Design review of an antibody Fv against a ribonucleotide reductase alpha chain

The target was a 92-residue sequence from the alpha chain of Bradyrhizobium ribonucleoside-diphosphate reductase, an enzyme that makes DNA precursors. The site spanned its N-terminal tail, a strand-and-loop surface and the ends of nearby helices.

Target sequence: MTRQRLPNKRLSIAFSFECEGFRYRATASRFADGRLAEIFLDTDKLDTPLQQNAETAAVLVSLLLQHGVDVGTIRHSIRGPIAIAIDLAEAP

Starting Fv: VH: DVQLQESGPSLVKPSQTLSLTCSVTGDVSKVSTLSWIRKFPGNRLEYMGFVMGNRNAYYNPSLKSRISITRDTSKNQYYLDLNSVTTEDTATYYCANLIRPYWGQGTLVTVSA VL: DIVLTQSPATLSVTPGNSVSLSCRASQSVGSYFHWYQQKSHESPRLLIKYASTLMSGIPSRFSGSGSGTDFTLSINSVETEDFGMYFCQQTNGDTVTFGGGTKLEIK

Predicted complex (target, then binder):
């Protein structure tokens, strides 16, 4: 699957959560058909391995989503704060 | 299992607002977004847009702000409003989740004087 | 918008024979391309996602091929339950679009 370009107008939501005592902030965007397209994930602990891991996980998930990988397949393969972010983005 | 069901008037007069409801039953947690699609006489399908949980909505530019797609989370209902209809808006209207996918049965709306 | 052109508009076939339906996109959609079936008085049913992935519960006589701009739905040994409308759909562009449909009817 080739990488799908995000729409010029992005539909996104922003939200926060706690995981293992740390606060995370996330933004999730969707393609025109409603598929999850992109997640950003940050912490309040800048310049830490925690922040770097959150950023890296979000980039890798976003690349998979933009290459047509089903969000359910991704969700079953991962754990941690990025998985919580996906669950919240997919909540009704 | 998820069931989608469209409801609303079958006849609307020109210049009025067409208002439809999509009711979601069953495992409603599986419907993170809801889309509206219409099928014209002659079998042409048109994607109208979708709404997601925080009420952000995407609209097909072809509908030029005539459209509003909204939801009521407490009722598990989604709504389509199409303003200033003409006879060219006569179609069968479907609600759907295009991801899983789930489709409603469709409801025919005729726009006639 | 990405225009999807289906051909032929109508395809008459005797049960047991095989057919191919064509859909062409006005610009590349990669593999973000899907096939639906719609029988009279029913809602659309997804047959094939991402050009070639057969949906669960769809008979193996259905298959899809192609990428980019040229896509084909093949039905090997058509059965009487297969008659109806077939629509292609793309989900790569800034909006979702559908083809004009191919009517599969009994010869």
């Amino acid at each position: 699957m080739t990488r799908q370009r995000l729409p010029n107008k992005r539909l996104s939501i922003a939200f926060s959560f706690e995981c293992e005592g740390f606060r995370y902030r996330a933004t999730a965007s969707r393609f025109a058909d409603g598929r999850l397209a992109e997640i950003f994930l940050d912490t309040d602990k800048l310049d830490t391995p925690l922040q770097q891991n959150a950023e890296t996980a979000a980039v890798l998930v976003s690349l998979l989503l933009q290459h047509g990988v089903d969000v359910g397949t991704i969700r079953h393969s991962i754990r941690g704060p990025i998985a919580i972010a996906i669950d919240l983005a997919e909540a009704p | 299992d998820v069931q989608l069901q469209e409801s609303g008037p079958s006849l609307v007069k020109p210049s009025q607002t067409l208002s439809l409801t999509c009711s979601v039953t069953g495992d409603v947690s599986k419907v993170s977004t809801l889309s509206w699609i219409r099928k014209f006489p002659g079998n042409r399908l048109e994607y109208m847009g979708f709404v997601m949980g925080n009420r952000n909505a995407y609209y097909n530019p072809s509908l030029k702000s005539r459209i509003s797609i909204t939801r009521d989370t407490s009722k598990n209902q989604y709504y389509l409003d199409l303003n200033s209809v003409t006879t060219e808006d006569t179609a069968t209207y479907y609600c759907a989740n295009l991801i899983r996918p789930y489709w409603g049965q469709g409801t025919l709306v005729t726009v006639s004087a | 918008d990405i225009v999807l052109t289906q051909s032929p508009a109508t395809l008459s076939v005797t049960p047991g024979n095989s057919v191919s339906l064509s859909c062409r996109a006005s610009q590349s959609v990669g593999s973000y391309f899907h096939w639906y079936q719609q029988k009279s008085h029913e809602s659309p049913r997804l047959l094939i996602k991402y050009a070639s992935t057969l949906m669960s519960g769809i008979p193996s006589r259905f298959s899809g091929s192609g990428s980019g701009t040229d896509f084909t739905l093949s039905i090997n040994s058509v059965e009487t339950e297969d008659f109806g409308m077939y629509f292609c759909q793309q989900t790569n562009g800034d909006t979702v679009t559908f083809g004009g449909g191919t009517k599969l009817e009994i010869k």

Nothing was measured: both the complex structures and the effects on binding were computed. Binder residues are marked HC (heavy chain) or LC (light chain), unmarked residues belong to the target, and numbering is sequential along each chain. Each mutant was made from the incumbent, the best design at that point.

1. HC p.Ala57Tyr enlarged a CDR-H2 residue that only grazed Leu11. Next to the incumbent, this mutant was predicted to bind worse. The ring added no real contact, while HC Asn56 lost its hydrogen bond to the Ser12 backbone and HC Met52 left Leu11, suggesting that the bulk disturbed its neighbours.

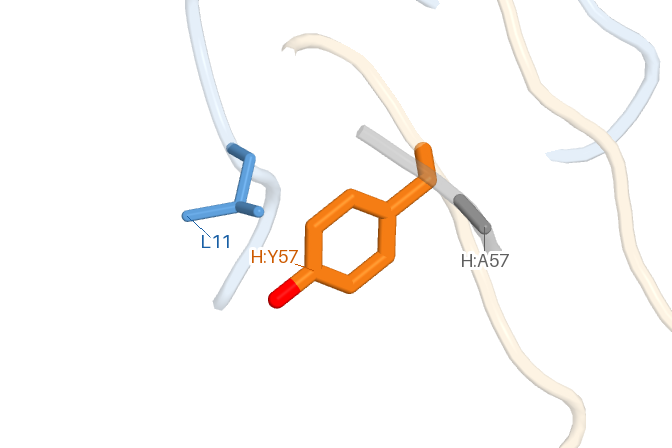
HC p.Ala57Tyr beside target Leu11, with the old side chain gray, the new one orange and target residues blue. In every panel, a dashed line is a polar contact in that particular model; the discussion ignores those that don't recur across predictions.

2. LC p.Tyr50Ser and LC p.Thr95Phe replaced a CDR-L2 ring lying against Met1 and a CDR-L3 residue that brushed Ala32. The pair greatly weakened the predicted interaction. No reliable complex emerged, and lost cover for Met1 could not be separated from possible crowding near Ala32.

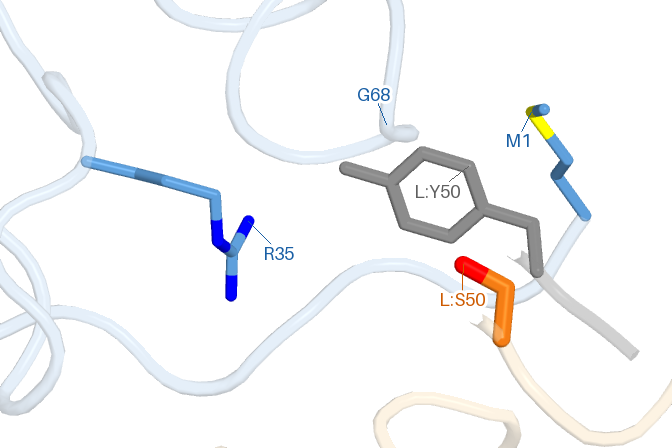
LC p.Tyr50Ser with target Met1, Arg35 and Gly68.

3. LC p.Tyr32Thr shortened a CDR-L1 residue that touched Met1 and Gln4 and hydrogen-bonded to the backbones of Thr2, Gln66 and Gly68. Following this substitution, modelled binding was sharply reduced. Threonine kept only Gln4, probably being too short to bridge the tail and the helix end.

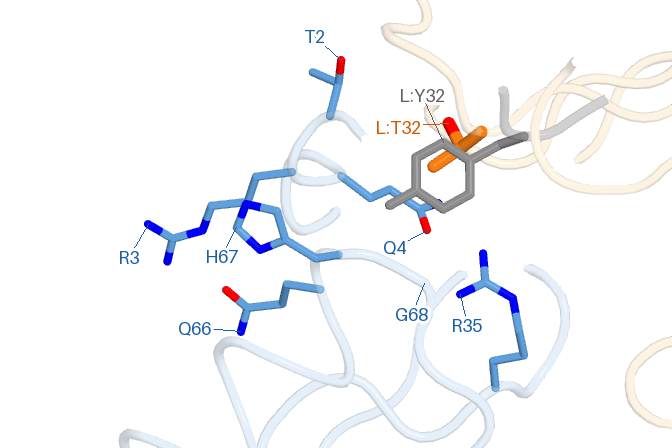
LC p.Tyr32Thr with target Thr2, Gln4, Gln66 and Gly68.

4. HC p.Ala57Val and LC p.Asn92Tyr enlarged residues at the fringes of Leu11 and Gln4, respectively. Predicted affinity stood far below the incumbent's. The complex could not be modelled with confidence; either site may have been short of room.

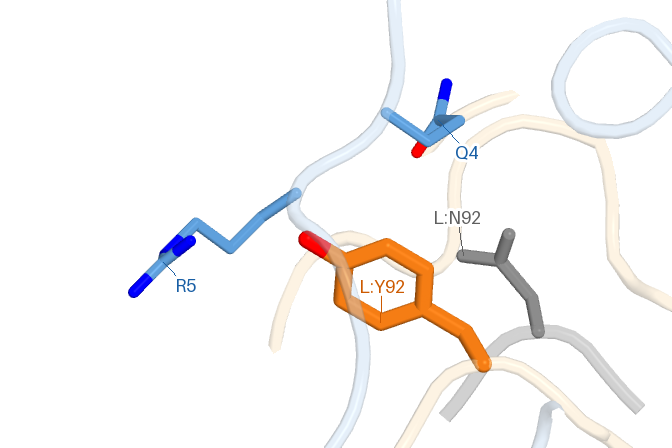
LC p.Asn92Tyr with target Gln4 and Arg5.

5. HC p.Met52Tyr changed a CDR-H2 residue resting on Leu11, Ser12, Ile13 and Arg30, while LC p.Met55Glu changed one with no lasting target contact. This form was predicted to grip more tightly and became the incumbent. The tyrosine kept Ile13 and Arg30 and reached Ala89, hydrogen-bonding to its backbone, and HC Arg71 bonded to the Pro92 backbone. LC Glu55 stayed clear of the target, making the tyrosine the likelier contributor, though neither substitution was tested alone.

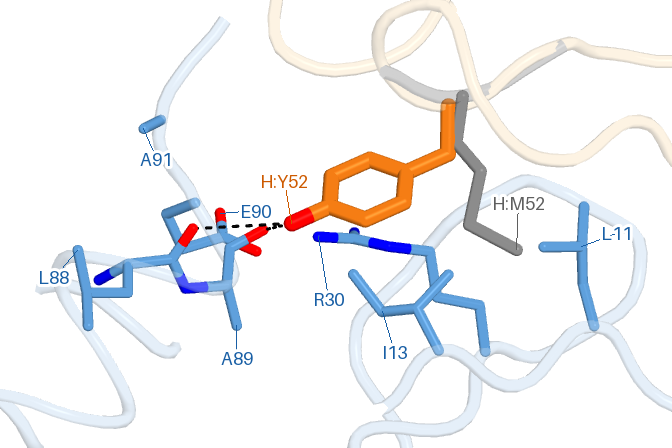
HC p.Met52Tyr with target Leu11, Ile13, Arg30 and Ala89.

6. HC p.Tyr52Thr exchanged the ring spanning Ile13, Arg30 and Ala89 for a short side chain. Against the incumbent, the mutant was expected to bind far worse. It gave no dependable binding geometry. Threonine offered a hydroxyl but presumably lacked the reach of either tyrosine or methionine.

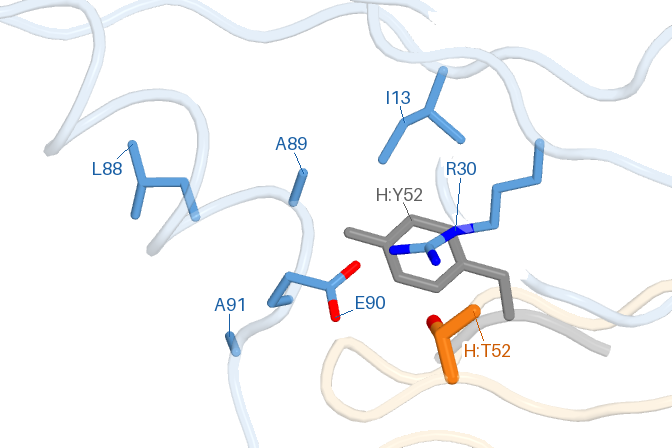
HC p.Tyr52Thr with target Ile13, Arg30 and Ala89.

7. LC p.Tyr32Trp enlarged the ring linking Met1, Thr2 and Gln4 to Gln66 and Gly68. It left the predicted interaction about the same and was not adopted. Tryptophan kept the Thr2 backbone bond and lay against Met1, Gln4, Arg35, His67 and Gly68, while LC Asp94 formed a salt bridge with Arg5. These gains may have offset the lost hydrogen bonds to Gln66 and Gly68.

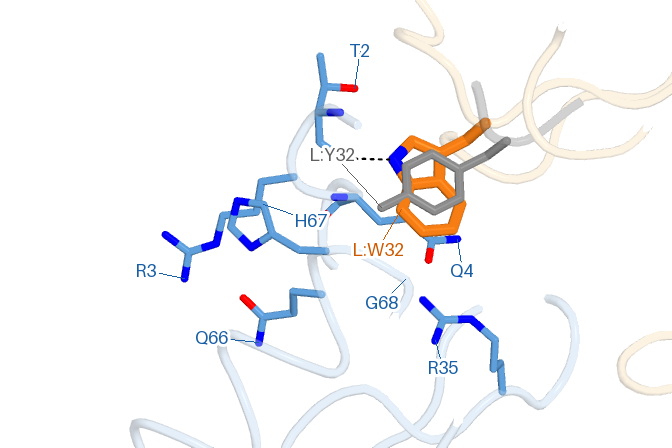
LC p.Tyr32Trp with target Thr2, Gln4, Arg35, His67 and Gly68.

8. HC p.Ile99Val trimmed a methyl group from the CDR-H3 residue against Gly34 and Arg35. Afterwards, computed binding was enhanced, and the mutant became the incumbent. Valine kept both contacts, and hydrogen bonds appeared from HC Ser32 to the Glu90 backbone and from HC Tyr52 to Arg30. The smaller side chain may have let the heavy chain seat better.

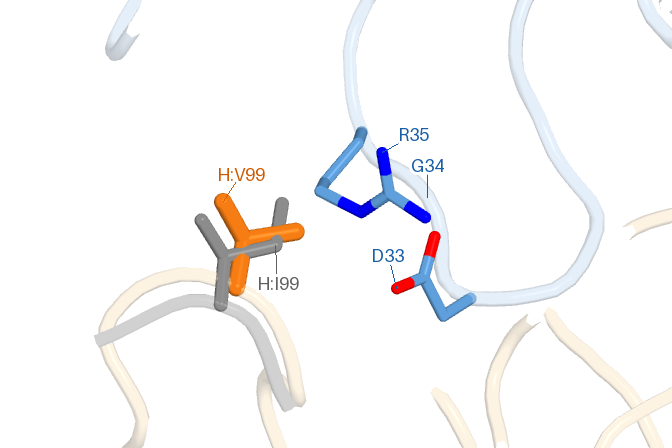
HC p.Ile99Val with target Asp33, Gly34 and Arg35.

9. LC p.Asn92Asp put a negative charge on a CDR-L3 residue in marginal contact with Gln4. Modelled affinity fell below that of the incumbent. The aspartate hydrogen-bonded to Gln4 through its own backbone, so the contacts did not explain the loss.

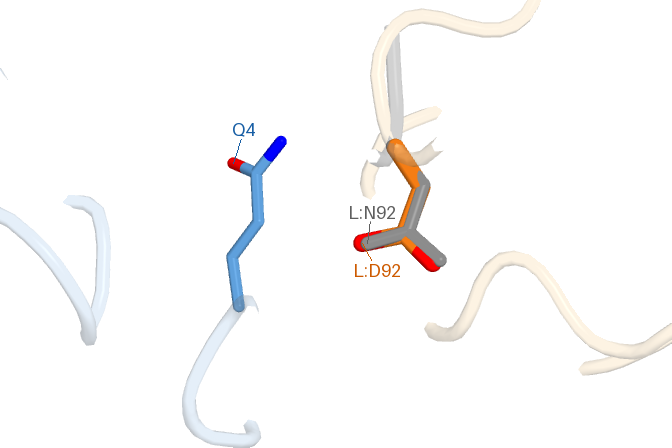
LC p.Asn92Asp beside target Gln4.

10. HC p.Val31Leu lengthened a CDR-H1 residue skirting Pro92, and LC p.Tyr32Phe removed the hydroxyl from the ring that touched Met1, Gln4 and Arg35 and bonded to Thr2 and Gln66. This form was predicted to grip about as tightly, and the incumbent stayed. Leucine remained peripheral; phenylalanine lost the hydrogen bonds but lay along Met1 through Gln4. Together with the threonine and tryptophan results, this suggested that the ring mattered more than the hydroxyl.

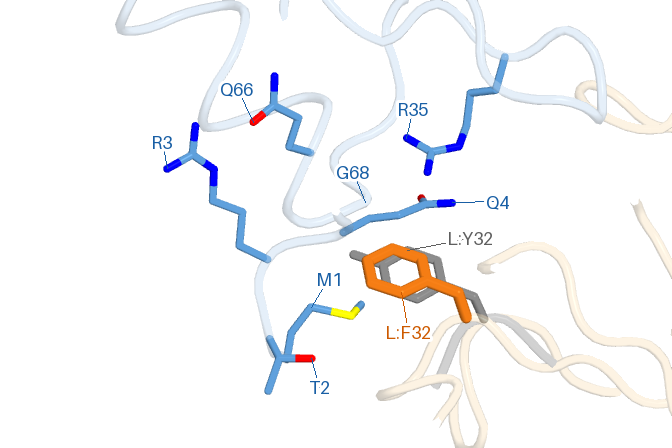
LC p.Tyr32Phe with target Met1, Thr2, Arg3, Gln4 and Gln66.

11. HC p.Leu98Trp enlarged a CDR-H3 residue that just reached Asp33. Compared with the incumbent, the mutant bound far worse in the prediction. The indole met Arg35, but the bonds from HC Ser32 to Glu90 and HC Tyr52 to Arg30 disappeared. Its bulk probably shifted the heavy chain on the target.

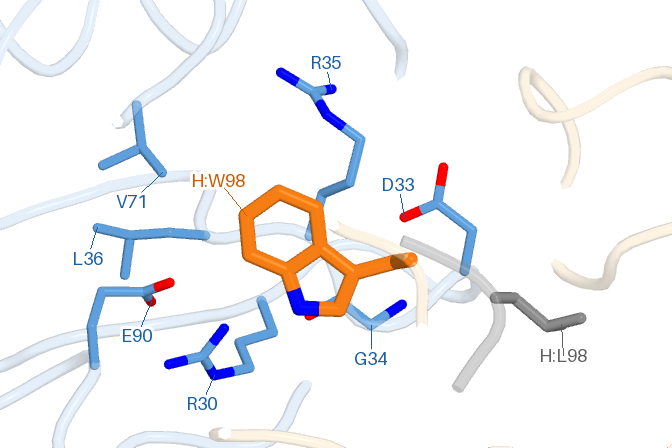
HC p.Leu98Trp with target Arg30, Asp33, Arg35 and Glu90.

12. HC p.Asn56Leu replaced a polar CDR-H2 residue that touched Leu11 and hydrogen-bonded to the Ser12 backbone. It strengthened the predicted interaction and was carried forward. Leucine gave up that bond but nestled against Leu11, Ile13 and Arg30, while HC Ser32 gained a bond to the Glu90 side chain. Covering this largely hydrophobic strand surface was probably worth more than the lost bond.

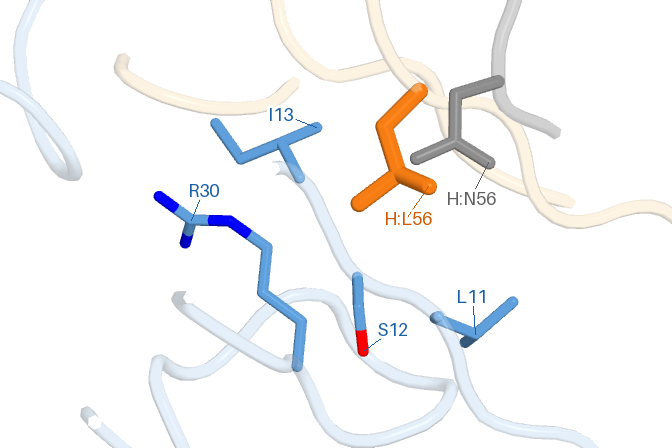
HC p.Asn56Leu with target Leu11, Ser12, Ile13 and Arg30.

13. HC p.Phe50Gly and HC p.Tyr58Lys removed CDR-H2 rings that both touched Leu11 and Ala32, the former also meeting Arg30 and Gly34. With both substitutions, predicted binding was severely reduced. No credible pose was found. Stripping this hydrophobic cover was the likely cause, though each ring's share was unknown.

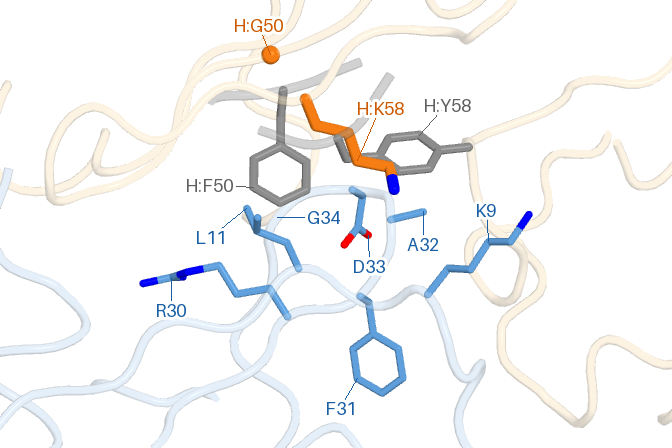
HC p.Phe50Gly and HC p.Tyr58Lys with target Leu11, Arg30, Ala32 and Gly34.

14. LC p.Val96Asp placed a carboxylate in CDR-L3 where valine had rested against Asp33. Expected affinity stood far below the incumbent's. The aspartate stayed close to Asp33, so like charges probably repelled, and HC Ser32 also lost its bonds to Glu90.

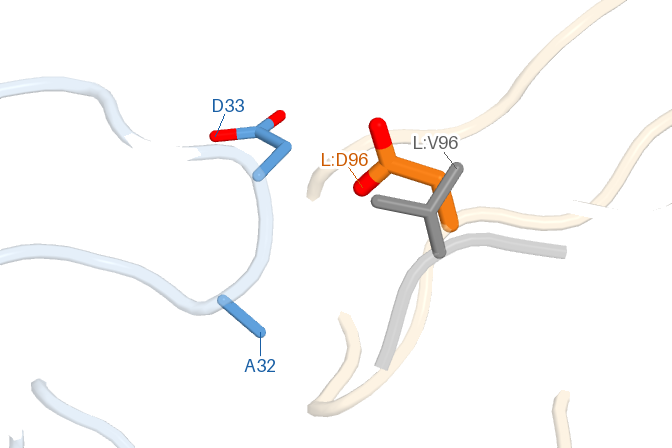
LC p.Val96Asp with target Ala32 and Asp33.

15. HC p.Ser32His changed the CDR-H1 residue bonded to the backbone and side chain of Glu90, and LC p.Val96Asn changed the neighbour of Asp33. This form was predicted to grip far less tightly. Its placement on the target was uncertain. Histidine may have crowded Glu90, or asparagine may have fitted poorly where a nonpolar side chain had been.

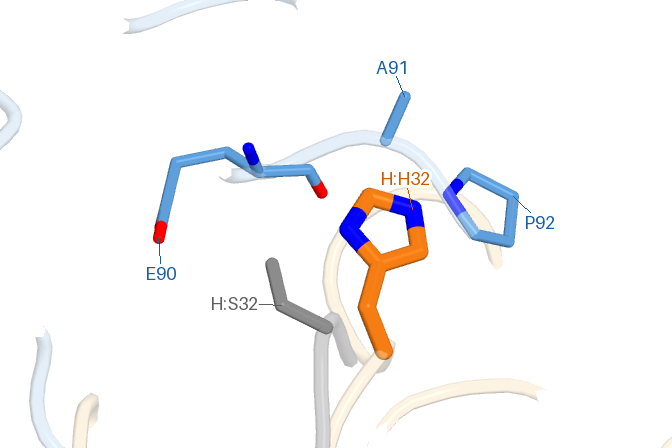
HC p.Ser32His with target Glu90, Ala91 and Pro92.

16. LC p.Ser31Tyr enlarged a CDR-L1 residue touching Met1. Beside the incumbent, the mutant was predicted to bind worse. The ring reached Thr2 as well as Met1, but LC Tyr32 lost Met1, so the new contact may have come at its neighbour's expense.

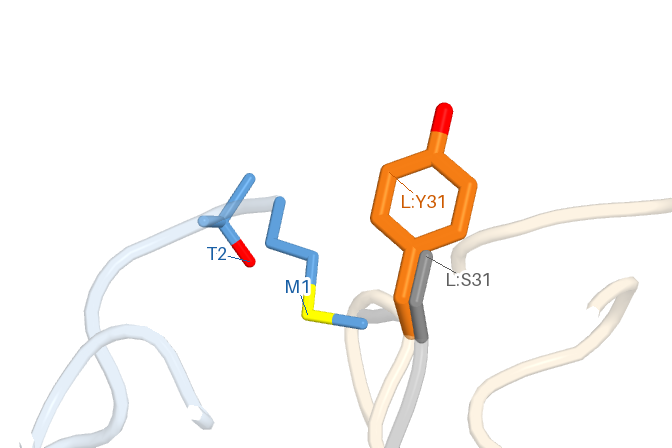
LC p.Ser31Tyr with target Met1 and Thr2.

17. HC p.Phe50Asp put an acid in place of the ring covering Leu11, Arg30, Ala32 and Gly34. It greatly weakened the modelled interaction. Aspartate formed salt bridges with Arg10 and Arg30, but the ring's packing was gone, as were the HC Ser32 bonds to Glu90. Charge pairing apparently could not replace nonpolar contact here.

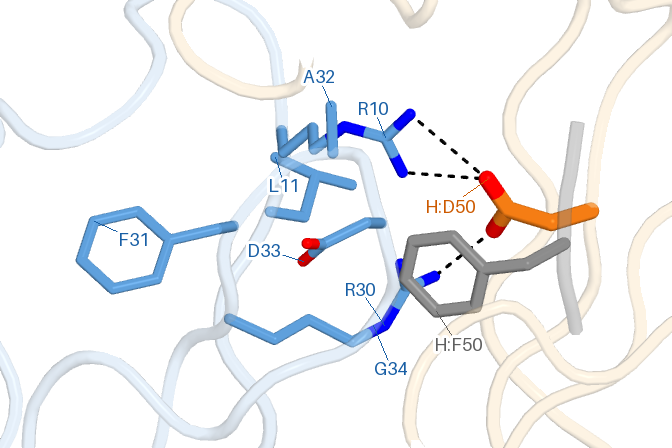
HC p.Phe50Asp with target Arg10, Leu11, Arg30, Ala32 and Gly34.

18. LC p.Ser31Asp added a charge to the small residue beside Met1. Following this substitution, computed binding was reduced. Aspartate still touched Met1 and no contact was lost, leaving the decline unexplained.

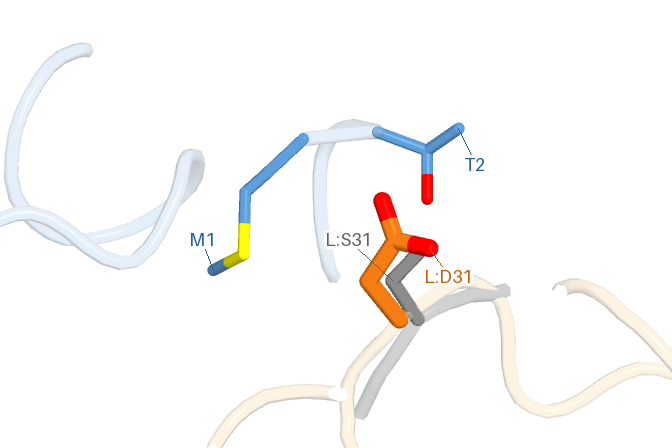
LC p.Ser31Asp with target Met1 and Thr2.

The best design overall was mutant 12, which carried HC p.Met52Tyr, HC p.Asn56Leu, HC p.Ile99Val and LC p.Met55Glu. It was predicted to bind far better than the starting Fv, with a confidently modelled interface.

Final Fv: VH: DVQLQESGPSLVKPSQTLSLTCSVTGDVSKVSTLSWIRKFPGNRLEYMGFVYGNRLAYYNPSLKSRISITRDTSKNQYYLDLNSVTTEDTATYYCANLVRPYWGQGTLVTVSA VL: DIVLTQSPATLSVTPGNSVSLSCRASQSVGSYFHWYQQKSHESPRLLIKYASTLESGIPSRFSGSGSGTDFTLSINSVETEDFGMYFCQQTNGDTVTFGGGTKLEIK

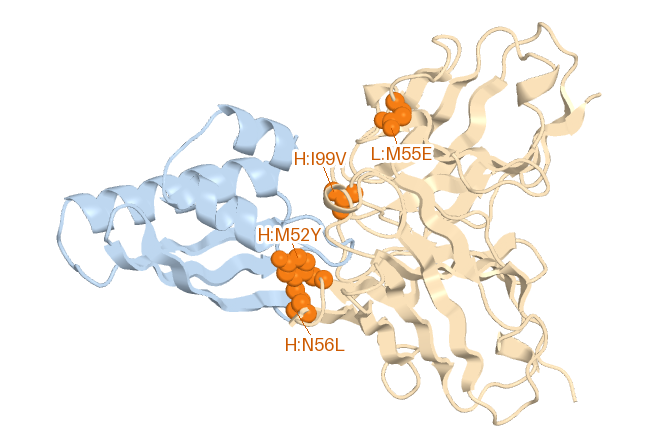
The whole final complex, with the target pale blue, the binder pale orange and side chains that differ from the start as orange spheres.

For this target, the predictions favored hydrophobic cover over Leu11, Ile13, Arg30 and Ala32, supplied by HC Phe50, HC Leu56 and HC Tyr58. HC Tyr52 extended that surface to the backbone of Leu88, Ala89 and Ala91, while the small, polar HC Ser32 held Glu90. Against the Asp33 to Arg35 loop, they favored compact nonpolar side chains such as LC Val96 and HC Val99. The N-terminal tail called for an aromatic ring at LC 32, where tyrosine, tryptophan and, in a paired mutant, phenylalanine all served, with serine preferred at LC 31.

The predictions disfavored short side chains at HC 52 and LC 32, large rings at HC 57, HC 98 and LC 31, and aspartate at HC 50, LC 31, LC 92 or LC 96. They weighed especially against an acid facing Asp33, and against trading the HC Phe50 ring for salt bridges.